# Nanobody swaps against a halobacterial UspA-related protein

The target was the universal stress protein UspA related nucleotide-binding protein from Halobacteria.

Target sequence: MEIWTKQIIVPVDSSEQSTKALTYAVEEEPDAELTLIHAYGLDAHAGRGAVVQPTSEAIDASEEQAKEVLAAAQDVAVDAGHDGTIETVAEVGDPEKVITAHAEDVDAVYIGSHGRKGTARVLLGSVAEKVVRRAPVPVTVVK

Starting nanobody, numbered sequentially along the chain: QVQLQESGGGLVQPGGSLRLSCAASGTIARIYSMGWYRQAPGKERELVASIFYGDIIFYAESVEGRFTISRDNVKNTLYLQMNSLKPEDTAMYYCRDFSRSSWGQGTQVTVSS

Predicted structure:
Amino acid sequence: MEIWTKQIIVPVDSSEQSTKALTYAVEEEPDAELTLIHAYGLDAHAGRGAVVQPTSEAIDASEEQAKEVLAAAQDVAVDAGHDGTIETVAEVGDPEKVITAHAEDVDAVYIGSHGRKGTARVLLGSVAEKVVRRAPVPVTVVK
Amino acid sequence: QVQLQESGGGLVQPGGSLRLSCAASGTIARIYSMGWYRQAPGKERELVASIFYGDIIFYAESVEGRFTISRDNVKNTLYLQMNSLKPEDTAMYYCRDFSRSSWGQGTQVTVSS
Repeated sequence: MEIWTKQIIVPVDSSEQSTKALTYAVEEEPDAELTLIHAYGLDAHAGRGAVVQPTSEAIDASEEQAKEVLAAAQDVAVDAGHDGTIETVAEVGDPEKVITAHAEDVDAVYIGSHGRKGTARVLLGSVAEKVVRRAPVPVTVVK
Repeated sequence: QVQLQESGGGLVQPGGSLRLSCAASGTIARIYSMGWYRQAPGKERELVASIFYGDIIFYAESVEGRFTISRDNVKNTLYLQMNSLKPEDTAMYYCRDFSRSSWGQGTQVTVSS
């Protein structure tokens, strides 16, 4: 008899809100297969230079920065008592598109109400709003 | 964990063609950001071609016009079509999943008469 294991995704960006969402997800689903996802850009030191073809060095630098975000998030999940598997995914692209695309492969999404660039001026950040509207699975927004 | 297995390398004469494949396993999730690297004896590993979410593709100048990267999202398989091969293309070719920072074990391509 095989036991079905729930698969969940938690977008992370080093913000307090993403950390709260991750902690909540672990508390609710401690045995789930957990995927931590971070969306980033390719030109880590220039920002606006992403319109040109990236070098191998630029790709490596951007990837290393994303790995730091994901490693910190993995530590949060472990410290919160996660018992299931943890996979980390760094993806180049617009956060809402990347999260929505990866959500097609999981059972649920847990997302913070705001991200790293979040503003207290609005009730729900633009990435979270778009994910709620577009994701093909249940989305829990954690405040 | 994702596991990557390359295949399709071999010995080919100059001007010939090979098609490399990289099959991903260990996840049911689609893999969007992948690439091919190569390392010739005594040289540093170098990026050959990459493909990212939204089919954004980049090529090293030395292979542009001769190599074509592609993928099959259903099979989670990355391809590299290598045409007009030159002795300078001789190297161990590695598949990389940028999303998970995973490497394959490599497949040898040797271009020699």

All structures and outcomes here were computed, and none was confirmed by experiment.

## Arg100Gln and Ser101Lys

With Arg100Gln and Ser101Lys in CDR3, computed binding went down sharply from the starting design. Arg100 had formed a salt bridge with the target's Glu87, while Ser101 had hydrogen-bonded to its Glu63 and rested against its Lys67. The new design could not be placed reliably. Glutamine gave up the charge pairing, and lysine may have been repelled by Lys67.

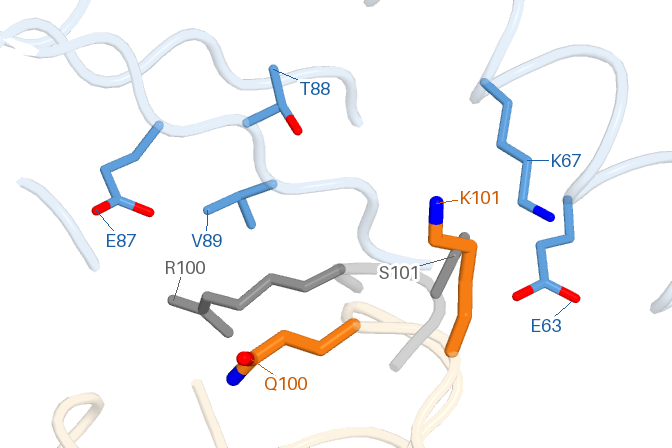
Arg100Gln and Ser101Lys near the target's Glu63, Lys67 and Glu87, with old side chains gray, new ones orange and target residues blue. These views use one predicted model apiece and draw its polar contacts as dashes; the description keeps to bonds found in a majority of the models.

## Phe58Trp and Tyr59Ser

The design carrying Phe58Trp and Tyr59Ser in CDR2 ranked lower than the start. Phe58 had lain against the target's loop residues Leu42, Gln53 and Pro54. Tryptophan instead contacted Pro54 and Ser56, and its ring NH, which phenylalanine lacks, could supply the new hydrogen bond to the Pro54 backbone. Ser59, however, lost the backbone hydrogen bond that Tyr59 had made to the target's Gln53, perhaps outweighing that gain.

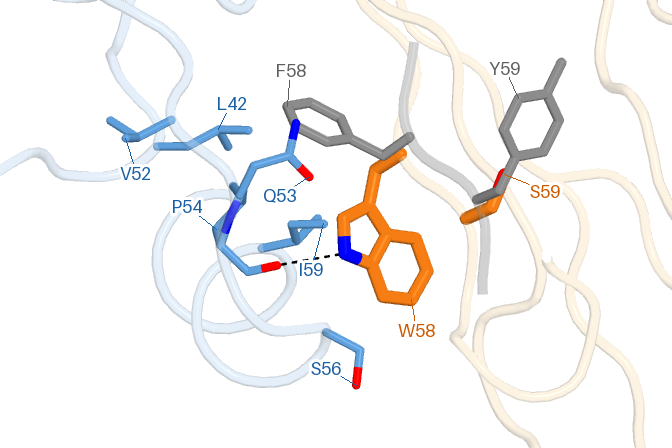
Phe58Trp and Tyr59Ser with the target's Leu42, Gln53, Pro54 and Ser56.

## Ser33Asn and Ser99Leu

Predicted affinity fell steeply with Ser33Asn in CDR1 and Ser99Leu in CDR3. Both serines had hydrogen-bonded to Glu91 on a target strand, and Ser99 had also bonded to Ala90, backbone to backbone. No trustworthy complex emerged. Such close approach to a strand may have left little room for larger side chains.

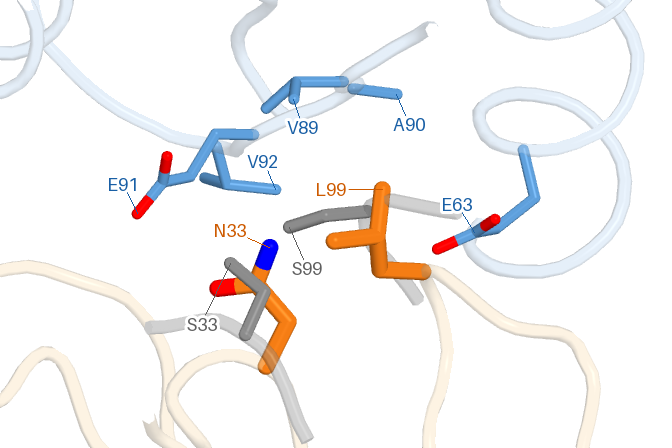
Ser33Asn and Ser99Leu beside the target's Val89, Ala90 and Glu91.

## Tyr59Asn and Ser101Lys

Tyr59Asn with Ser101Lys was expected to be a much weaker binder than the start. Tyr59 had held the target's Gln53 through its backbone, and Ser101 had touched the target's Glu63 and Lys67. Again the pose was uncertain. The recurrence of Lys101 cast suspicion on a positive charge beside Lys67, although it was never tested alone.

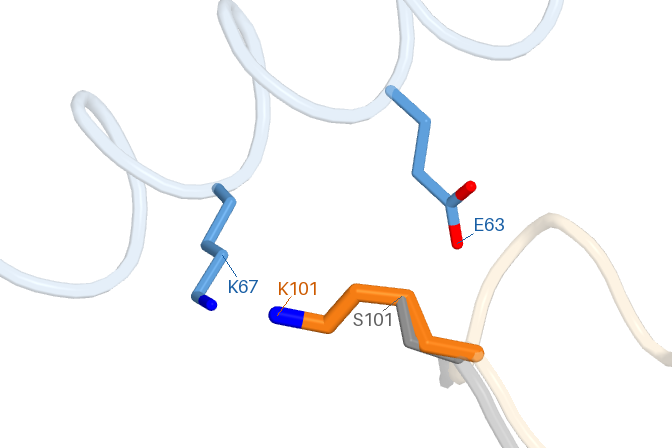
Ser101Lys with the target's Glu63 and Lys67.

## Phe52Ile and Arg96Ile

Combining Phe52Ile in CDR2 with Arg96Ile in CDR3 gave a design predicted to bind far more weakly. Phe52 had covered the target's hydrophobic Leu42 and Val92, and Arg96 had paired with Glu63 on a target helix. Isoleucine offered neither a broad ring nor a charge, which may explain why no dependable binding mode was found.

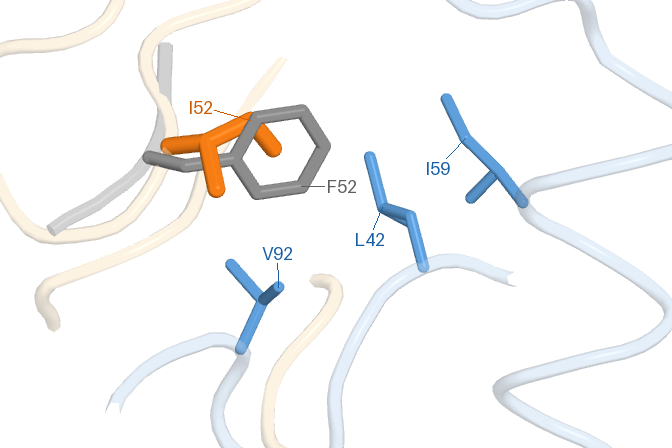
Phe52Ile among the target's Leu42, Ile59 and Val92.

## Ser50Glu and Arg96Ile

Ser50Glu in CDR2, together with Arg96Ile, ranked far below the start. Ser50 had made no consistent contact, while Arg96 had supplied the salt bridge to the target's Glu63. The nanobody's placement was again unresolved. Removing a positive charge and adding a negative one plausibly suited this acidic surface poorly.

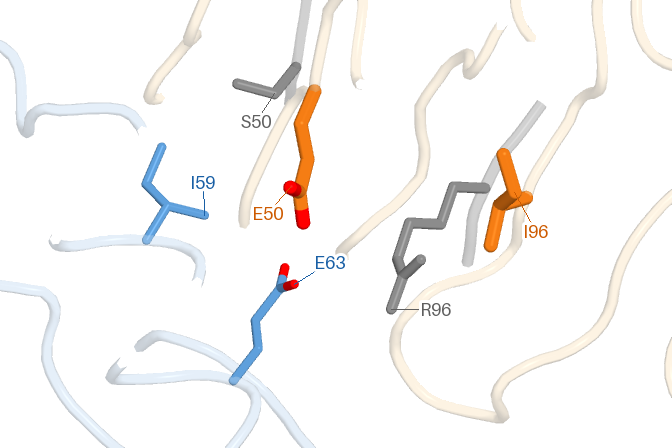
Ser50Glu and Arg96Ile near the target's Ile59 and Glu63.

## Ser99Phe and Arg100Tyr

Computed binding dropped heavily with Ser99Phe and Arg100Tyr. The original pair had run along the target strand, serine bonding to Ala90 and Glu91 and arginine to Glu87. The aromatic version had no convincing pose, perhaps because phenylalanine crowded the strand and tyrosine could not form the salt bridge. The starting design remained the running best.

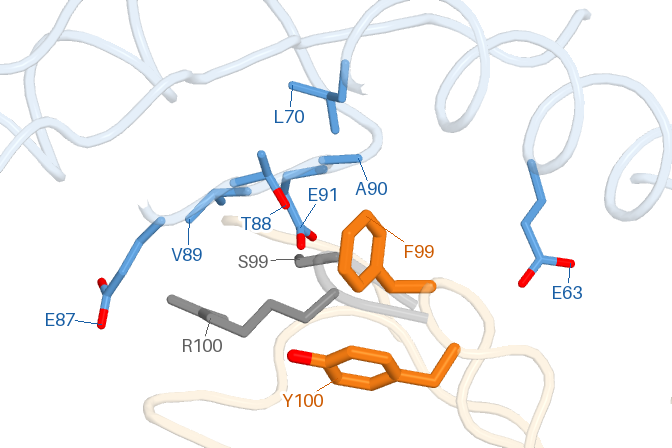
Ser99Phe and Arg100Tyr along the target strand from Glu87 to Glu91.

## Ile28Val and Phe52Asn

Ile28Val in CDR1 with Phe52Asn was predicted to bind more weakly. Position 28 only grazed the target with either side chain. Polar Asn52 scarcely reached the target's Val92, where phenylalanine had covered both it and Leu42. Elsewhere, the nanobody's Tyr32 exchanged its packing on Glu91 for a hydrogen bond to Asp105, while its Tyr59 and Ser99 lost hydrogen bonds. Losing the hydrophobic ring seemed the likelier cause.

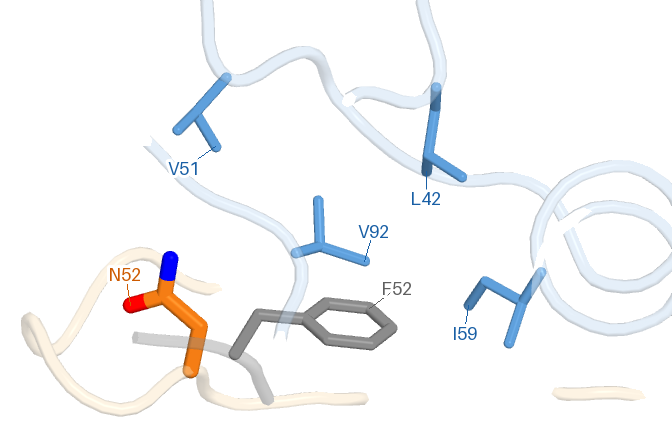
Phe52Asn facing the target's Leu42, Ile59 and Val92.

## Tyr32Phe and Tyr53Phe

Predicted affinity rose with Tyr32Phe in CDR1 and Tyr53Phe in CDR2, and this design became the running best. Phe32 kept the tyrosine's contacts with the target's Glu91 and His102 and added Ala101. Phe53 stayed against Lys97, Val98 and Ala101 on the target helix and added Glu91. The nanobody's Arg30 also gained a hydrogen bond to the Ala101 backbone, while its Ser101 eased away from Lys67. Without hydroxyls, the rings may have settled more readily on this partly nonpolar surface.

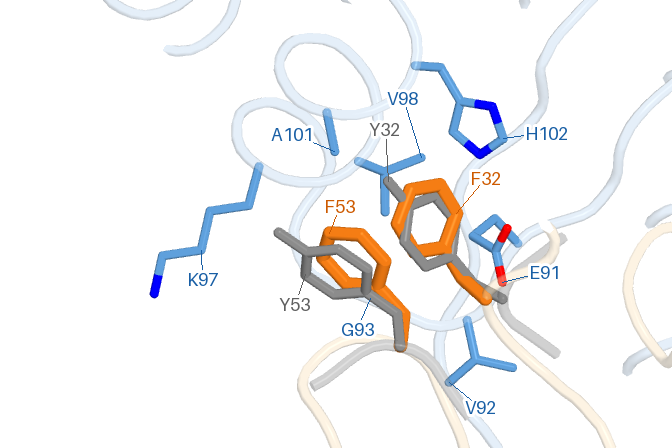
Tyr32Phe and Tyr53Phe with the target's Glu91, Lys97, Val98, Ala101 and His102.

## Ser99Ala and Ser101Asp

Ser99Ala and Ser101Asp were predicted to bind more tightly than the running best, and both were carried forward. Alanine gave up the serine's side-chain hydrogen bonds but kept the backbone pairing with the target's Ala90, suggesting that the hydroxyl was dispensable. Ser101 had by then only brushed the target's Glu63 and Lys67, whereas aspartate formed a salt bridge with Lys67. That pairing may have offset the nanobody's Arg96 losing a salt bridge to Asp60 and lying near the like charge of Lys67.

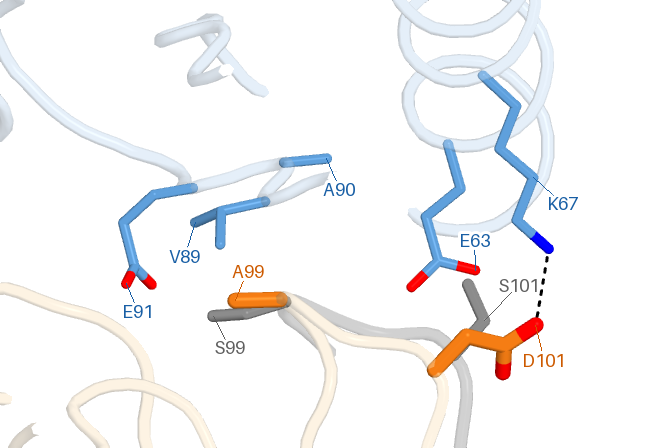
Ser99Ala and Ser101Asp with the target's Lys67, Ala90 and Glu91.

## Phe58Trp and Phe98Arg

With Phe58Trp and the CDR3 swap Phe98Arg, computed binding went up, giving a new running best. Phe58 had rested only on the target's Pro54; tryptophan spread across Gln53, Ser56 and Ile59 and hydrogen-bonded to the Pro54 backbone. Phe98 had hardly engaged the target's Glu63 and Ala90, but arginine made a salt bridge to Glu63. Either swap could have helped. Tryptophan's earlier setback may have reflected the accompanying Ser59, though the rest of the nanobody also differed.

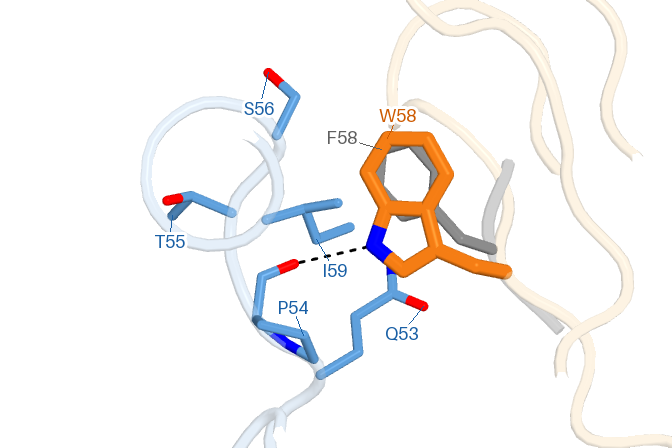
Phe58Trp against the target's Gln53, Pro54, Ser56 and Ile59.

## Phe32His and Ser33Val

The design with Phe32His and Ser33Val ranked much lower than the running best. Histidine kept the contact with the target's His102 but traded Ala101 for Glu91. Valine merely leaned on Glu91, where serine had donated a hydrogen bond. A more polar ring and a nonpolar group beside a carboxylate could both have been costly.

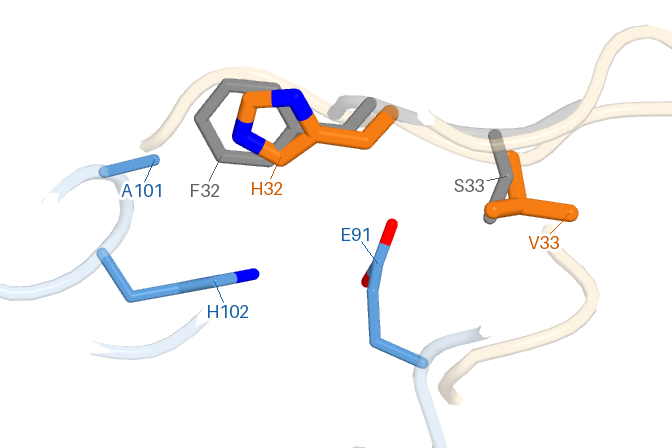
Phe32His and Ser33Val near the target's Glu91, Ala101 and His102.

## Phe32Tyr and Ala99Gln

Predicted affinity fell with Phe32Tyr and Ala99Gln. Tyrosine retained the packing on the target's Ala101 and His102 and added a hydrogen bond to the Ala101 backbone. Glutamine preserved the backbone pairing with Ala90 and also touched Val89 and Glu91. These added contacts did not explain the decline, although it fitted a preference for small residues at position 99.

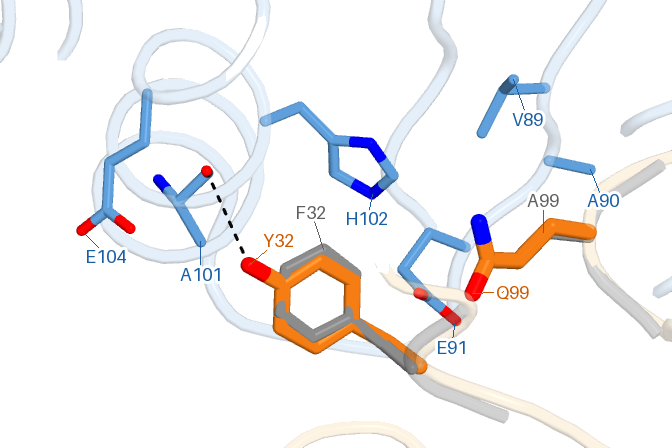
Phe32Tyr and Ala99Gln with the target's Val89, Ala90, Glu91, Ala101 and His102.

## Arg30Ser and Phe52Leu

Arg30Ser in CDR1 with Phe52Leu was expected to be a weaker binder. Serine kept the backbone hydrogen bond to the target's Asp105 and added a side-chain one, but lost the salt bridge to Glu104. Leucine reached only Val92, where phenylalanine had also covered Leu42 and Ile59. The nanobody's Phe53 picked up Val92, while its Trp58 and Tyr59 let go of Gln53. As with Asn52, losing the ring coincided with a looser hold on that loop.

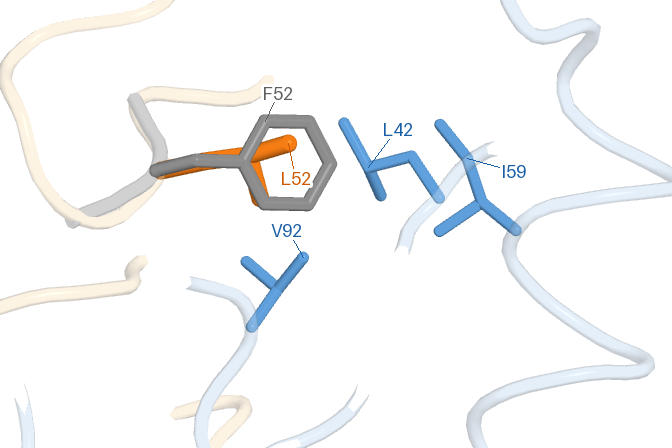
Phe52Leu with the target's Leu42, Ile59 and Val92.

## Arg98Tyr and Ala99Glu

Arg98Tyr and Ala99Glu sent computed binding far down. Tyrosine only skimmed the target, giving up the salt bridge to Glu63. Glutamate kept the backbone pairing with Ala90 but placed its charge beside the target's Glu91, probably a repulsive arrangement. The nanobody's Phe52 and Trp58 also lost packing, and new contacts from its Arg30 and Leu47 evidently did not compensate.

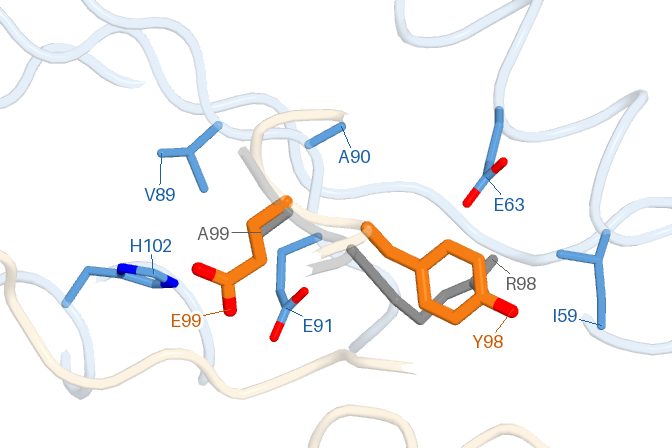
Arg98Tyr and Ala99Glu near the target's Glu63, Ala90 and Glu91.

## Phe53Tyr and Ala99Val

With Phe53Tyr and Ala99Val, the nanobody was predicted to bind much more weakly. Tyrosine held on to the target's Glu91 and Lys97 but lost Val98 and Ala101. Valine touched Val89 and no longer paired with the Ala90 backbone, and the neighboring Arg100 lost its packing on Glu87. The branched side chain may have pushed CDR3 away from the strand.

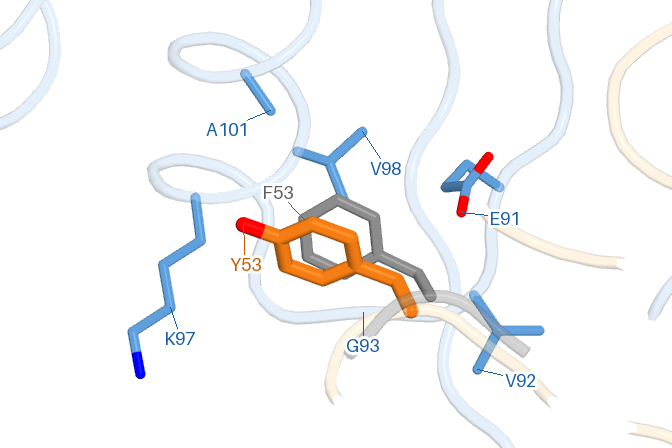
Phe53Tyr with the target's Glu91, Lys97, Val98 and Ala101.

## Arg30Lys and Tyr59Thr

Predicted affinity was essentially unchanged by Arg30Lys and Tyr59Thr, and neither was kept. Lysine reproduced both the salt bridge to the target's Glu104 and the backbone hydrogen bond to Asp105. Threonine preserved the backbone hydrogen bond to Gln53, suggesting that the tyrosine ring was not essential there.

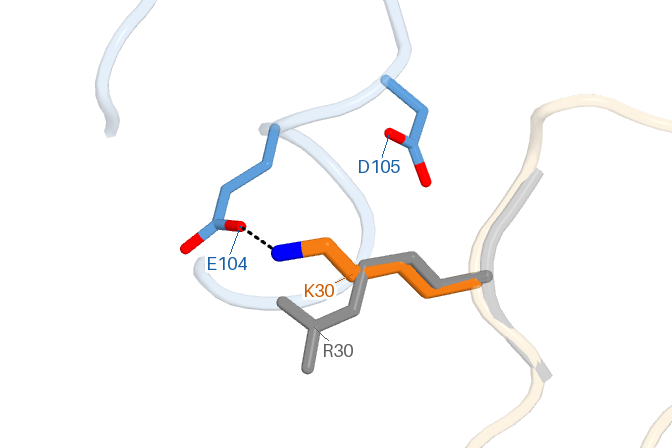
Arg30Lys beside the target's Glu104 and Asp105.

## The overall best design

The best design carried Tyr32Phe, Tyr53Phe, Phe58Trp, Phe98Arg, Ser99Ala and Ser101Asp. It ranked far higher than the start, and its interface was predicted with confidence.

Final sequence: QVQLQESGGGLVQPGGSLRLSCAASGTIARIFSMGWYRQAPGKERELVASIFFGDIIWYAESVEGRFTISRDNVKNTLYLQMNSLKPEDTAMYYCRDRARDSWGQGTQVTVSS

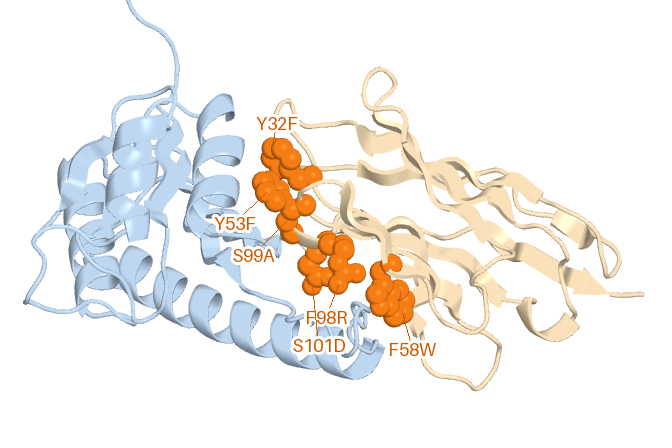
The final complex, with the target pale blue, the nanobody pale orange and side chains that differ from the start as orange spheres.

## What this target wants from a binder

Because swaps came in pairs, preferences at single positions remained inferences. The predictions favored phenylalanine at nanobody position 52, over the target's Leu42, Ile59 and Val92, and at positions 32 and 53, against the helix bearing Val98, Ala101 and His102. Tryptophan suited position 58 in the final setting, with the backbone of Tyr59 or Thr59 holding the target's Gln53.

They also favored charges matched locally: arginine or lysine at nanobody position 30 for Glu104, arginines at 96 and 98 for Glu63, arginine at 100 for Glu87, and aspartate at 101 for Lys67. Along the target strand, small residues fared best, with Ser33 bonding to Glu91 and alanine or serine at 99 pairing with the Ala90 backbone.

The changes to avoid, by these predictions, were enlarging positions 33 or 99, removing the ring at 52, neutralizing the arginines, and placing like charges together, as with Lys101 near the target's Lys67 or Glu99 near its Glu91.